Designing a minibinder against RteC

The target is the RteC protein of Bacteroides, possibly just one domain of it. The site is a mostly helical surface of hydrophobic and charged side chains, with some loop residues at its edges.

Target sequence: MGEEINRLLSQIDLEIDEIDLYGYDIIPISLSMVHRLQDILTNLRNQLQTYVFSSKEEEISFFKKLRFSFNRLIDKA

Starting binder, 80 residues: SSEDKEEILEELFEEKKIKIKDMIKEKEKEFEKFIKENKEDKEDSEEFIKKHKKFIIQIILVKLLLEFYEFLIKLRKKNE

In silico complex, binder last:
Amino acid sequence: MGEEINRLLSQIDLEIDEIDLYGYDIIPISLSMVHRLQDILTNLRNQLQTYVFSSKEEEISFFKKLRFSFNRLIDKA
Amino acid sequence: SSEDKEEILEELFEEKKIKIKDMIKEKEKEFEKFIKENKEDKEDSEEFIKKHKKFIIQIILVKLLLEFYEFLIKLRKKNE
């Protein structure tokens, strides 16, 4: 998988781990985390515009990892 | 087989899109109920503001995820 795409996926997981530390009902911190997630997803979108998966297996792995991270985010929201 | 892999990808896209759309509707219903119940409440503005911001943040987050899944669906169609 592309090095930058892997880095962005890892950043999403780091933000998810930090939500429990800063995501109590402290609203300014929660808004800041949403903004950081928006920036990460924007960068990931830009990378995906030009990235070609080398195989269907790689594409499936990417979507499974993304689904797992999004399910964690949805559970915390 | 490549047929099985394509089916798996299609299921991931459609199942998740539907779930996210349902979550947005549920969160918007919860927000409307909260606003309706507190629309004329003038006494506890700090608590109202805090809960109001919490609902807004939750809705923004779920909408952000939906927008990204819609992008992924368009990207997959473009690559076909």

Every structure and outcome here is a model's prediction, and none comes from experiment. The binder meets the target with two helices. Each candidate makes substitutions in the working design, the best binder so far, and is compared with it.

1. Problem: Phe71Leu alters a binder ring that rests on target Arg45, Leu48 and Gln49. Is predicted binding improved or set back? Solution: Set back. No reliable pose emerges, so new contacts cannot be read. The broad ring may be needed to cover this patch.

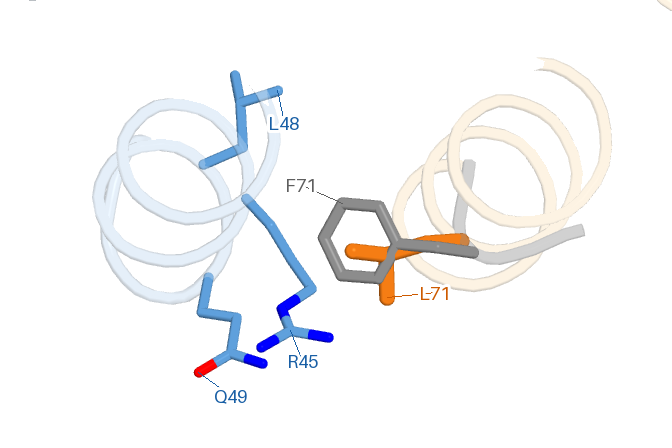
Phe71Leu near target Arg45, Leu48 and Gln49, with the old side chain gray, the new one orange and target residues blue. Only one of the repeated predictions is pictured each time, with dashes for its possible hydrogen bonds; the discussion ignores those that don't recur across predictions.

2. Problem: Leu64Ala shortens a side chain lying against target Leu37, Gln38 and Leu41. True or false: it is predicted to outperform the working design. Solution: False, the two tie. Alanine only grazes Gln38 and Leu41, while binder Glu15 gains a salt bridge to target Arg67. The leucine's packing seems dispensable.

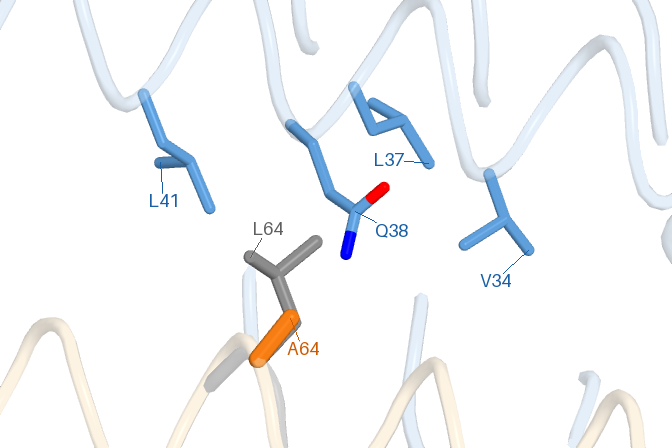
Leu64Ala near target Leu37, Gln38 and Leu41.

3. Problem: Lys16Gln replaces a lysine hydrogen-bonded to target Asn71. Is predicted binding stronger or weaker? Solution: Stronger, and the substitution is kept. Gln16 lies against target Arg67, and binder Lys19 takes over the bond to Asn71. A neutral side chain probably suits the positive arginine better.

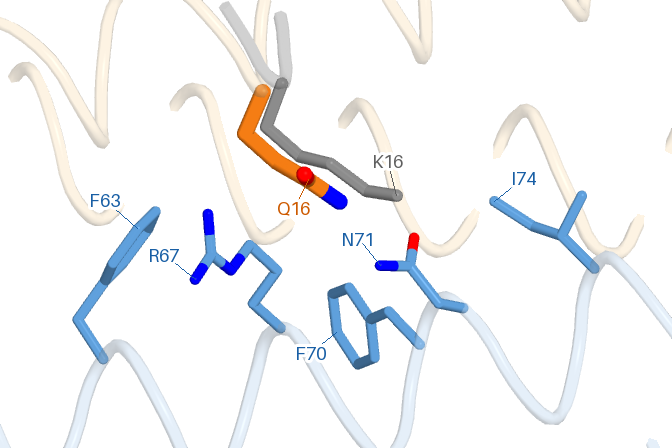
Lys16Gln near target Arg67 and Asn71.

4. Problem: Leu12Glu changes a residue touching target Phe63, Lys64 and Arg67. What binding outcome is expected? Solution: Likely impaired. Glu12 forms a salt bridge with Arg67, but the packing goes, as does binder Lys19's hydrogen bond. A charge beside the Phe63 ring may cost more than the bridge returns.

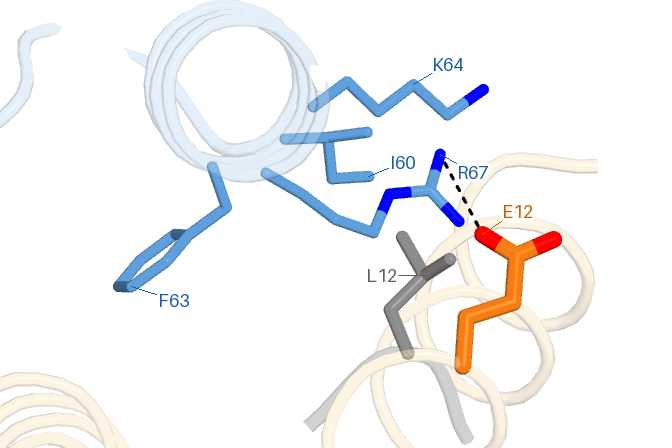
Leu12Glu near target Phe63, Lys64 and Arg67.

5. Problem: Leu75Ile reshapes a side chain resting on target Leu48. Claim: this makes a better predicted binder. Agree or disagree? Solution: Disagree; it is about equal. Isoleucine, similar in size and equally nonpolar, keeps the same contact.

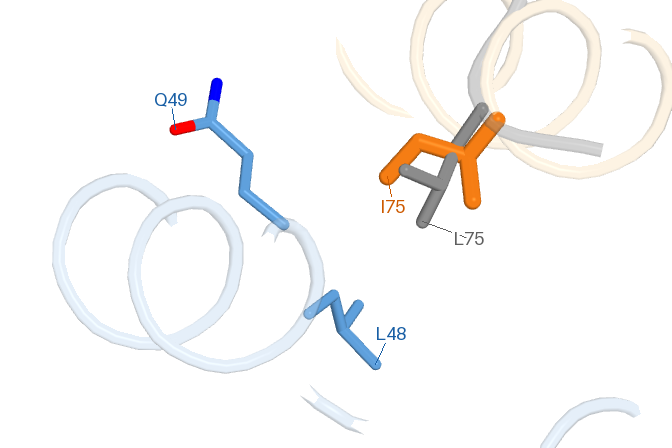
Leu75Ile near target Leu48 and Gln49.

6. Problem: Leu64Val trims the leucine against target Leu37, Gln38 and Leu41. Is this a predicted improvement or a regression? Solution: Neither; it performs on par. Valine reaches only Gln38, again suggesting that bulk matters little here.

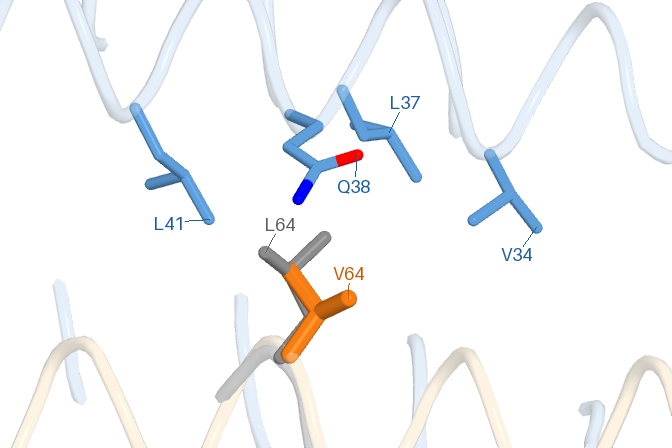
Leu64Val near target Leu37, Gln38 and Leu41.

7. Problem: Lys19Tyr replaces the lysine now bonded to target Asn71. True or false: it should outperform the working design in predicted binding. Solution: True, and it is carried forward. Tyr19 settles on target Ile74, and binder Lys27 gains a hydrogen bond to the backbone of target Ala77. Covering a nonpolar side chain is plausibly worth more than lysine's flexible hydrogen bond.

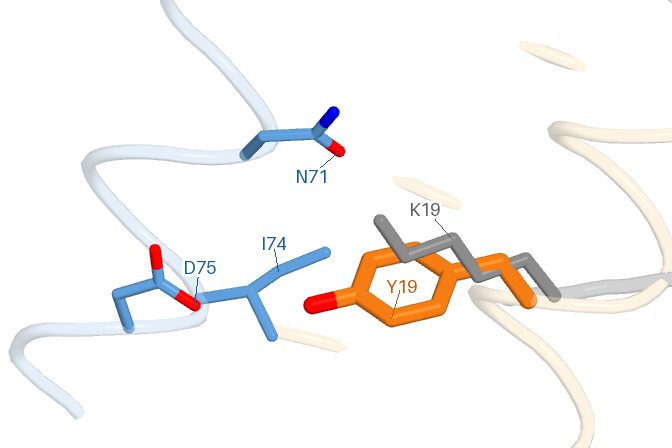
Lys19Tyr near target Asn71 and Ile74.

8. Problem: Leu9Ala, Phe13Asp and Glu67Met come together. Leu9 contacts target Glu59 and Ile60, Phe13 contacts target Phe63, and Glu67 brushes target Arg45. Is predicted binding stronger or weaker? Solution: Much weaker. Ala9 and Met67 hold no steady contact, Asp13 hardly reaches Phe63, and binder Lys5 loses its salt bridge to target Glu57. Lost hydrophobic cover is a likely cause, though no substitution can be singled out.

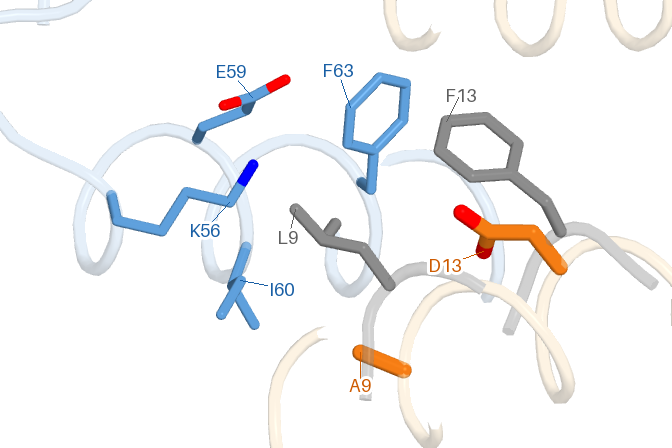
Leu9Ala and Phe13Asp near target Glu59, Ile60 and Phe63.

9. Problem: Leu64His, Leu65Met and Arg76Met are combined. Leu64 touches target Leu37, Gln38 and Leu41; Leu65 touches target Phe70, Leu73 and Ile74; Arg76 grazes target Glu59. What is the expected binding outcome? Solution: Greatly impaired. His64 hydrogen-bonds to Gln38, Met65 keeps the same partners, and Met76 has no lasting contact. These modest shifts do not explain so large a drop.

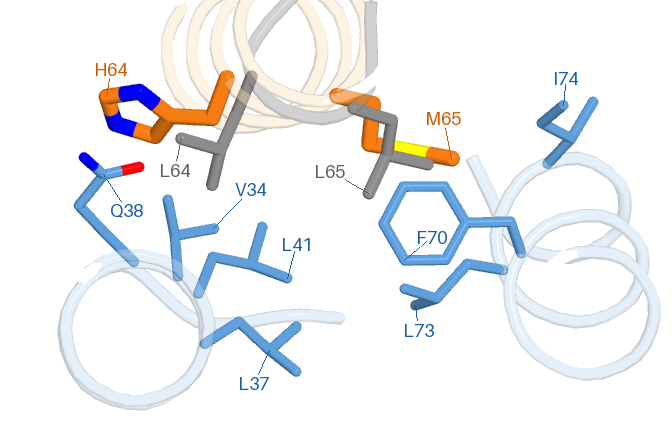
Leu64His and Leu65Met near target Gln38, Phe70, Leu73 and Ile74.

10. Problem: This candidate carries Leu12Ala, Ile57Asn and Ile60Gln. Leu12 lies on target Phe63 and Lys64, Ile57 lies on target Ile29, Ser30 and Leu31, and Ile60 skims target Val34. Claim: predicted binding is better. Agree or disagree? Solution: Agree, and all three are kept. Ala12 still touches Phe63, Gln60 stays marginal, and Asn57 hydrogen-bonds to the Ile29 backbone while packing on Ile29 and Leu31. An amide suits exposed loop backbone, but the credit cannot be divided.

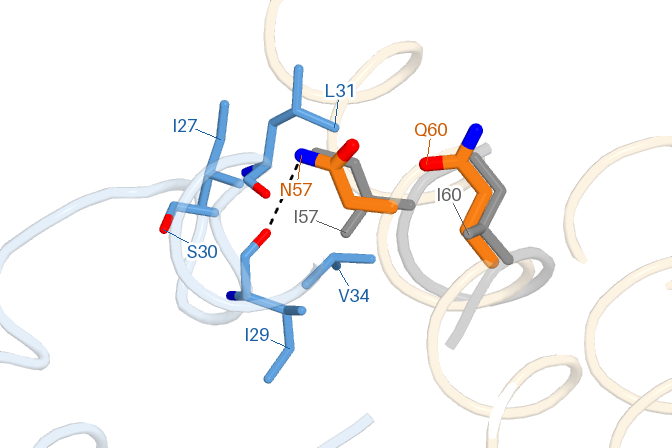
Ile57Asn and Ile60Gln near target Ile29, Leu31 and Val34.

11. Problem: Ser2Glu changes a residue just brushing target Lys56. Is it a predicted improvement or a regression? Solution: Neither. Glu2 sits near the like-charged target Glu57, apparently too peripheral to matter.

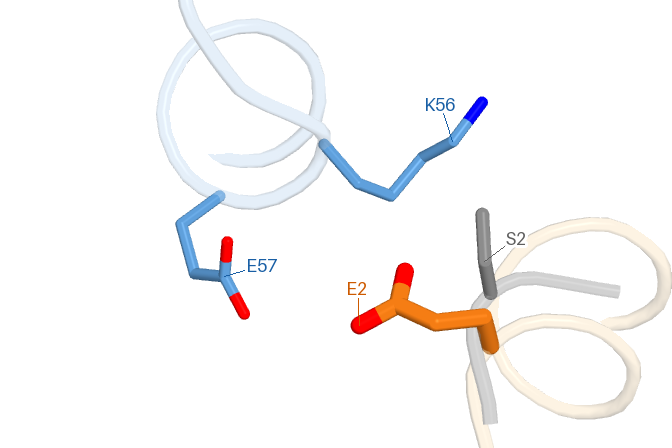
Ser2Glu near target Lys56 and Glu57.

12. Problem: Phe13Trp and Asn57Ala alter the ring on target Phe63 and the amide bonded to target Ile29. True or false: the pair is predicted to outperform the working design. Solution: False, it underperforms. Trp13 extends to target Leu66 and Arg67, while Ala57 packs on the loop without a hydrogen bond. Binder Lys5 also loses its salt bridge. Tryptophan's bulk or the missing loop bond could be responsible.

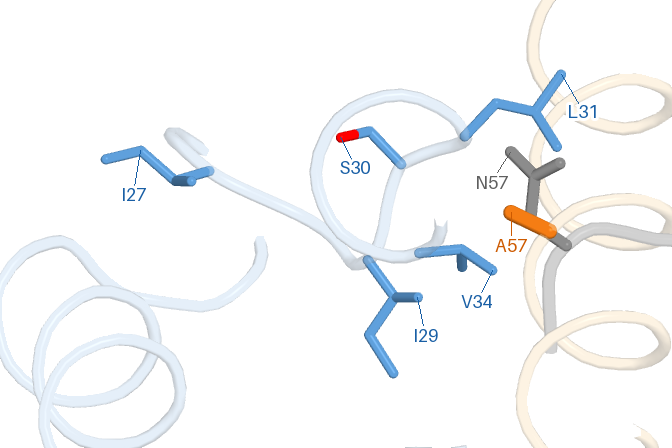
Asn57Ala near target Ile29, Ser30 and Leu31.

13. Problem: Lys50Ala, Lys54Ser and Leu75Asn replace two lysines on target Ile27 and the leucine on target Leu48. Is predicted binding stronger or weaker? Solution: Neither; about equal. Ala50 and Ser54 still reach Ile27, and Asn75 hydrogen-bonds to the Leu48 backbone. These positions appear tolerant.

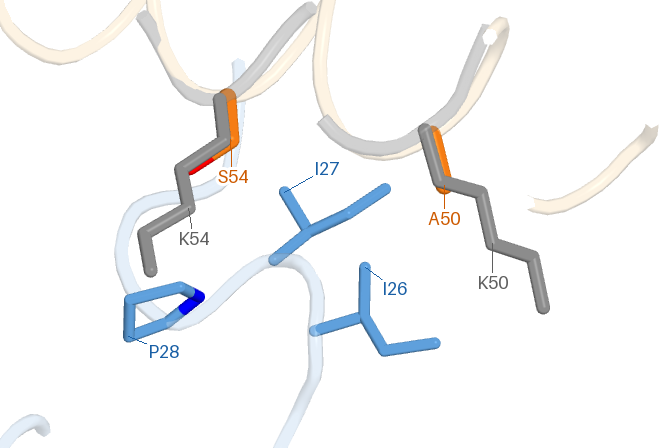
Lys50Ala and Lys54Ser near target Ile26 and Ile27.

14. Problem: Leu9Val shortens a side chain now spanning target Glu59, Ile60 and Phe63. What binding outcome is expected? Solution: Likely impaired. Valine retains only Ile60, and binder Lys5 slips off target Lys56. Leucine's extra reach seems to matter.

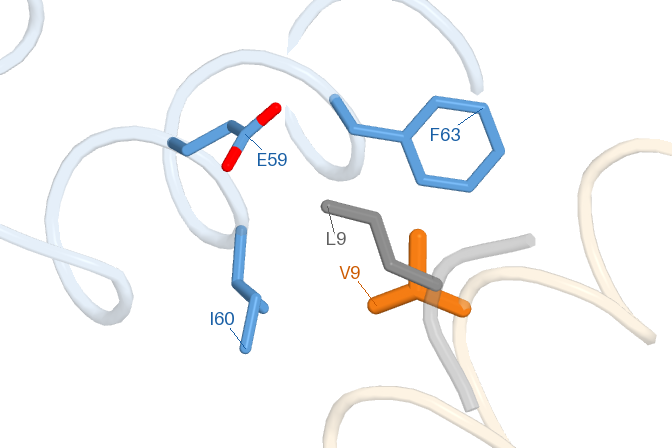
Leu9Val near target Glu59, Ile60 and Phe63.

15. Problem: Asn57His replaces the residue bonded to target Ile29's backbone and touching target Leu31. Claim: it is a better predicted binder. Agree or disagree? Solution: Disagree; it is about equal. Histidine preserves the bond and the packing, which may be why it serves as well.

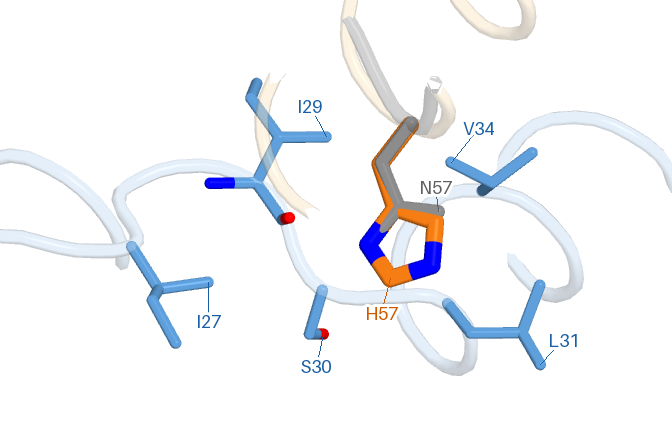
Asn57His near target Ile29, Ser30 and Leu31.

16. Problem: Leu61Lys changes a residue nestled against target Ile29, Leu37 and Leu73. Is it a predicted improvement or a regression? Solution: A regression. Lys61 touches target Val34 and Leu37 instead, and binder Tyr19 leaves target Ile74. A charge probably fits poorly in this hydrophobic cluster.

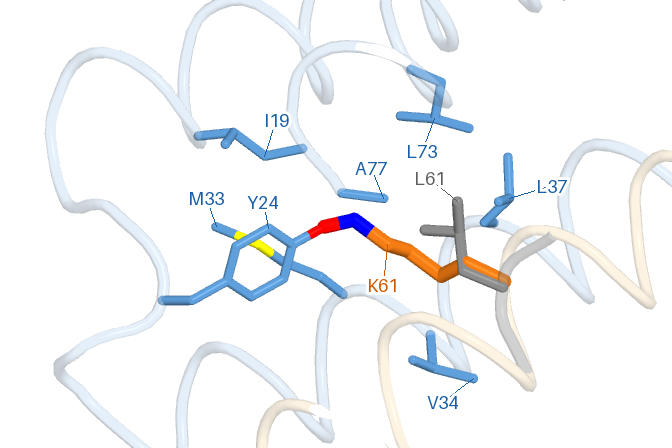
Leu61Lys near target Val34, Leu37 and Leu73.

17. Problem: Lys5Leu and Phe13Leu are paired. Lys5 lies on target Lys56 and Ile60 and forms a salt bridge with target Glu57; Phe13 lies on target Phe63. True or false: predicted binding beats the working design. Solution: True, and both are kept. The leucines retain those packing partners, though the salt bridge goes. Nonpolar packing may serve better here, but neither substitution is tested alone.

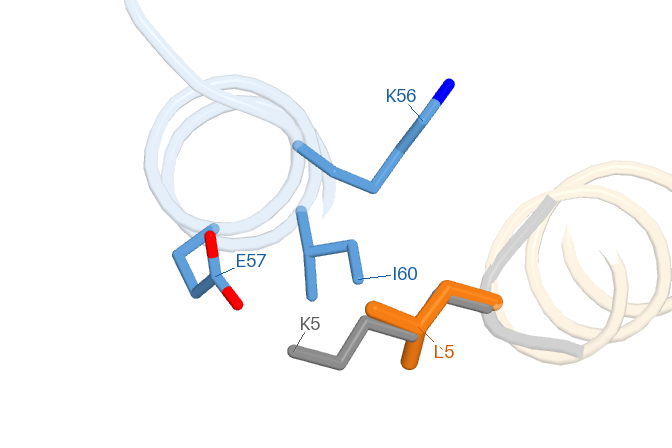
Lys5Leu near target Lys56, Glu57 and Ile60.

18. Problem: Leu9Val, Tyr19Met and Gln60Ile come together. Leu9 contacts target Glu59 and Phe63, Tyr19 contacts target Ile74, and Gln60 skims target Leu31 and Val34. Is predicted binding stronger or weaker? Solution: Weaker. Val9 touches target Ile60 and Phe63, and Ile60 of the binder rests on Val34, but Met19 only grazes Ile74. Leu9Val was unfavorable alone, and losing the tyrosine may add to that.

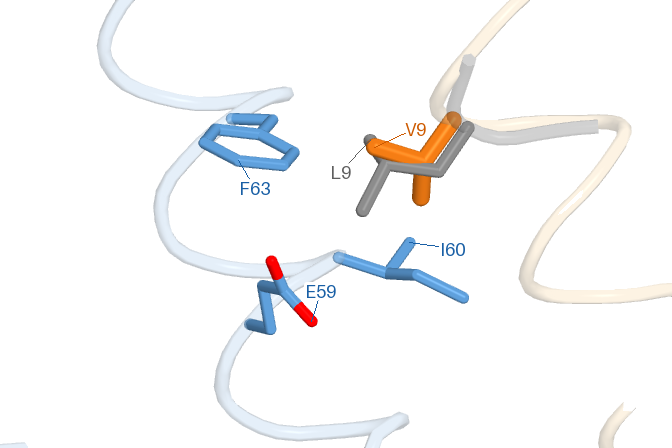
Leu9Val near target Glu59, Ile60 and Phe63.

The best design overall is candidate 17, carrying Lys5Leu, Leu12Ala, Phe13Leu, Lys16Gln, Lys19Tyr, Ile57Asn and Ile60Gln. It is predicted to bind far better than the starting design, with a confidently modelled interface.

Final sequence: SSEDLEEILEEALEEQKIYIKDMIKEKEKEFEKFIKENKEDKEDSEEFIKKHKKFINQIQLVKLLLEFYEFLIKLRKKNE

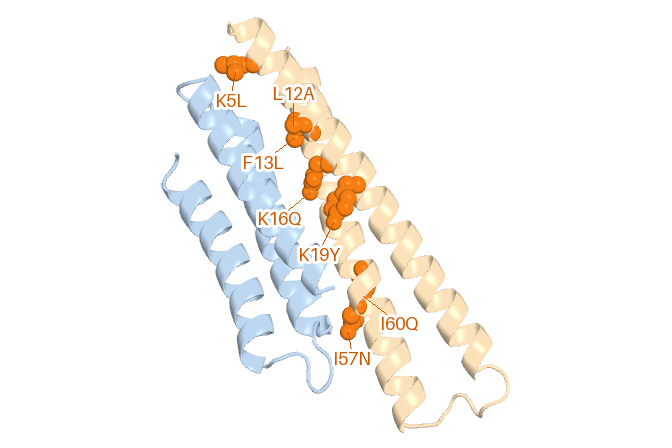
The final complex, with the target pale blue, the binder pale orange and side chains that differ from the start as orange spheres.

The predictions favor broad hydrophobic cover of this target. On the binder's second helix, that means Phe71 against target Arg45, Leu48 and Gln49, and Leu61 in the cluster around target Leu37 and Leu73. Binder Leu65, Phe68, Tyr69 and Leu72 pack around target Phe70 and Phe63, though none is tested alone. On the first helix, the predictions favor Leu9 and nonpolar residues at 5, 12 and 13 along target Ile60 and Phe63, neutral Gln16 beside target Arg67, and Tyr19 on target Ile74. Asparagine or histidine at binder position 57 can bond to the target's loop backbone.

Binder positions 2, 50, 54 and 75 appear tolerant, and 64 accepts smaller nonpolar residues. The predictions argue against shrinking Leu9 or Phe71, and against putting a charge at 12 or 61, even when it gains a salt bridge as Glu12 does.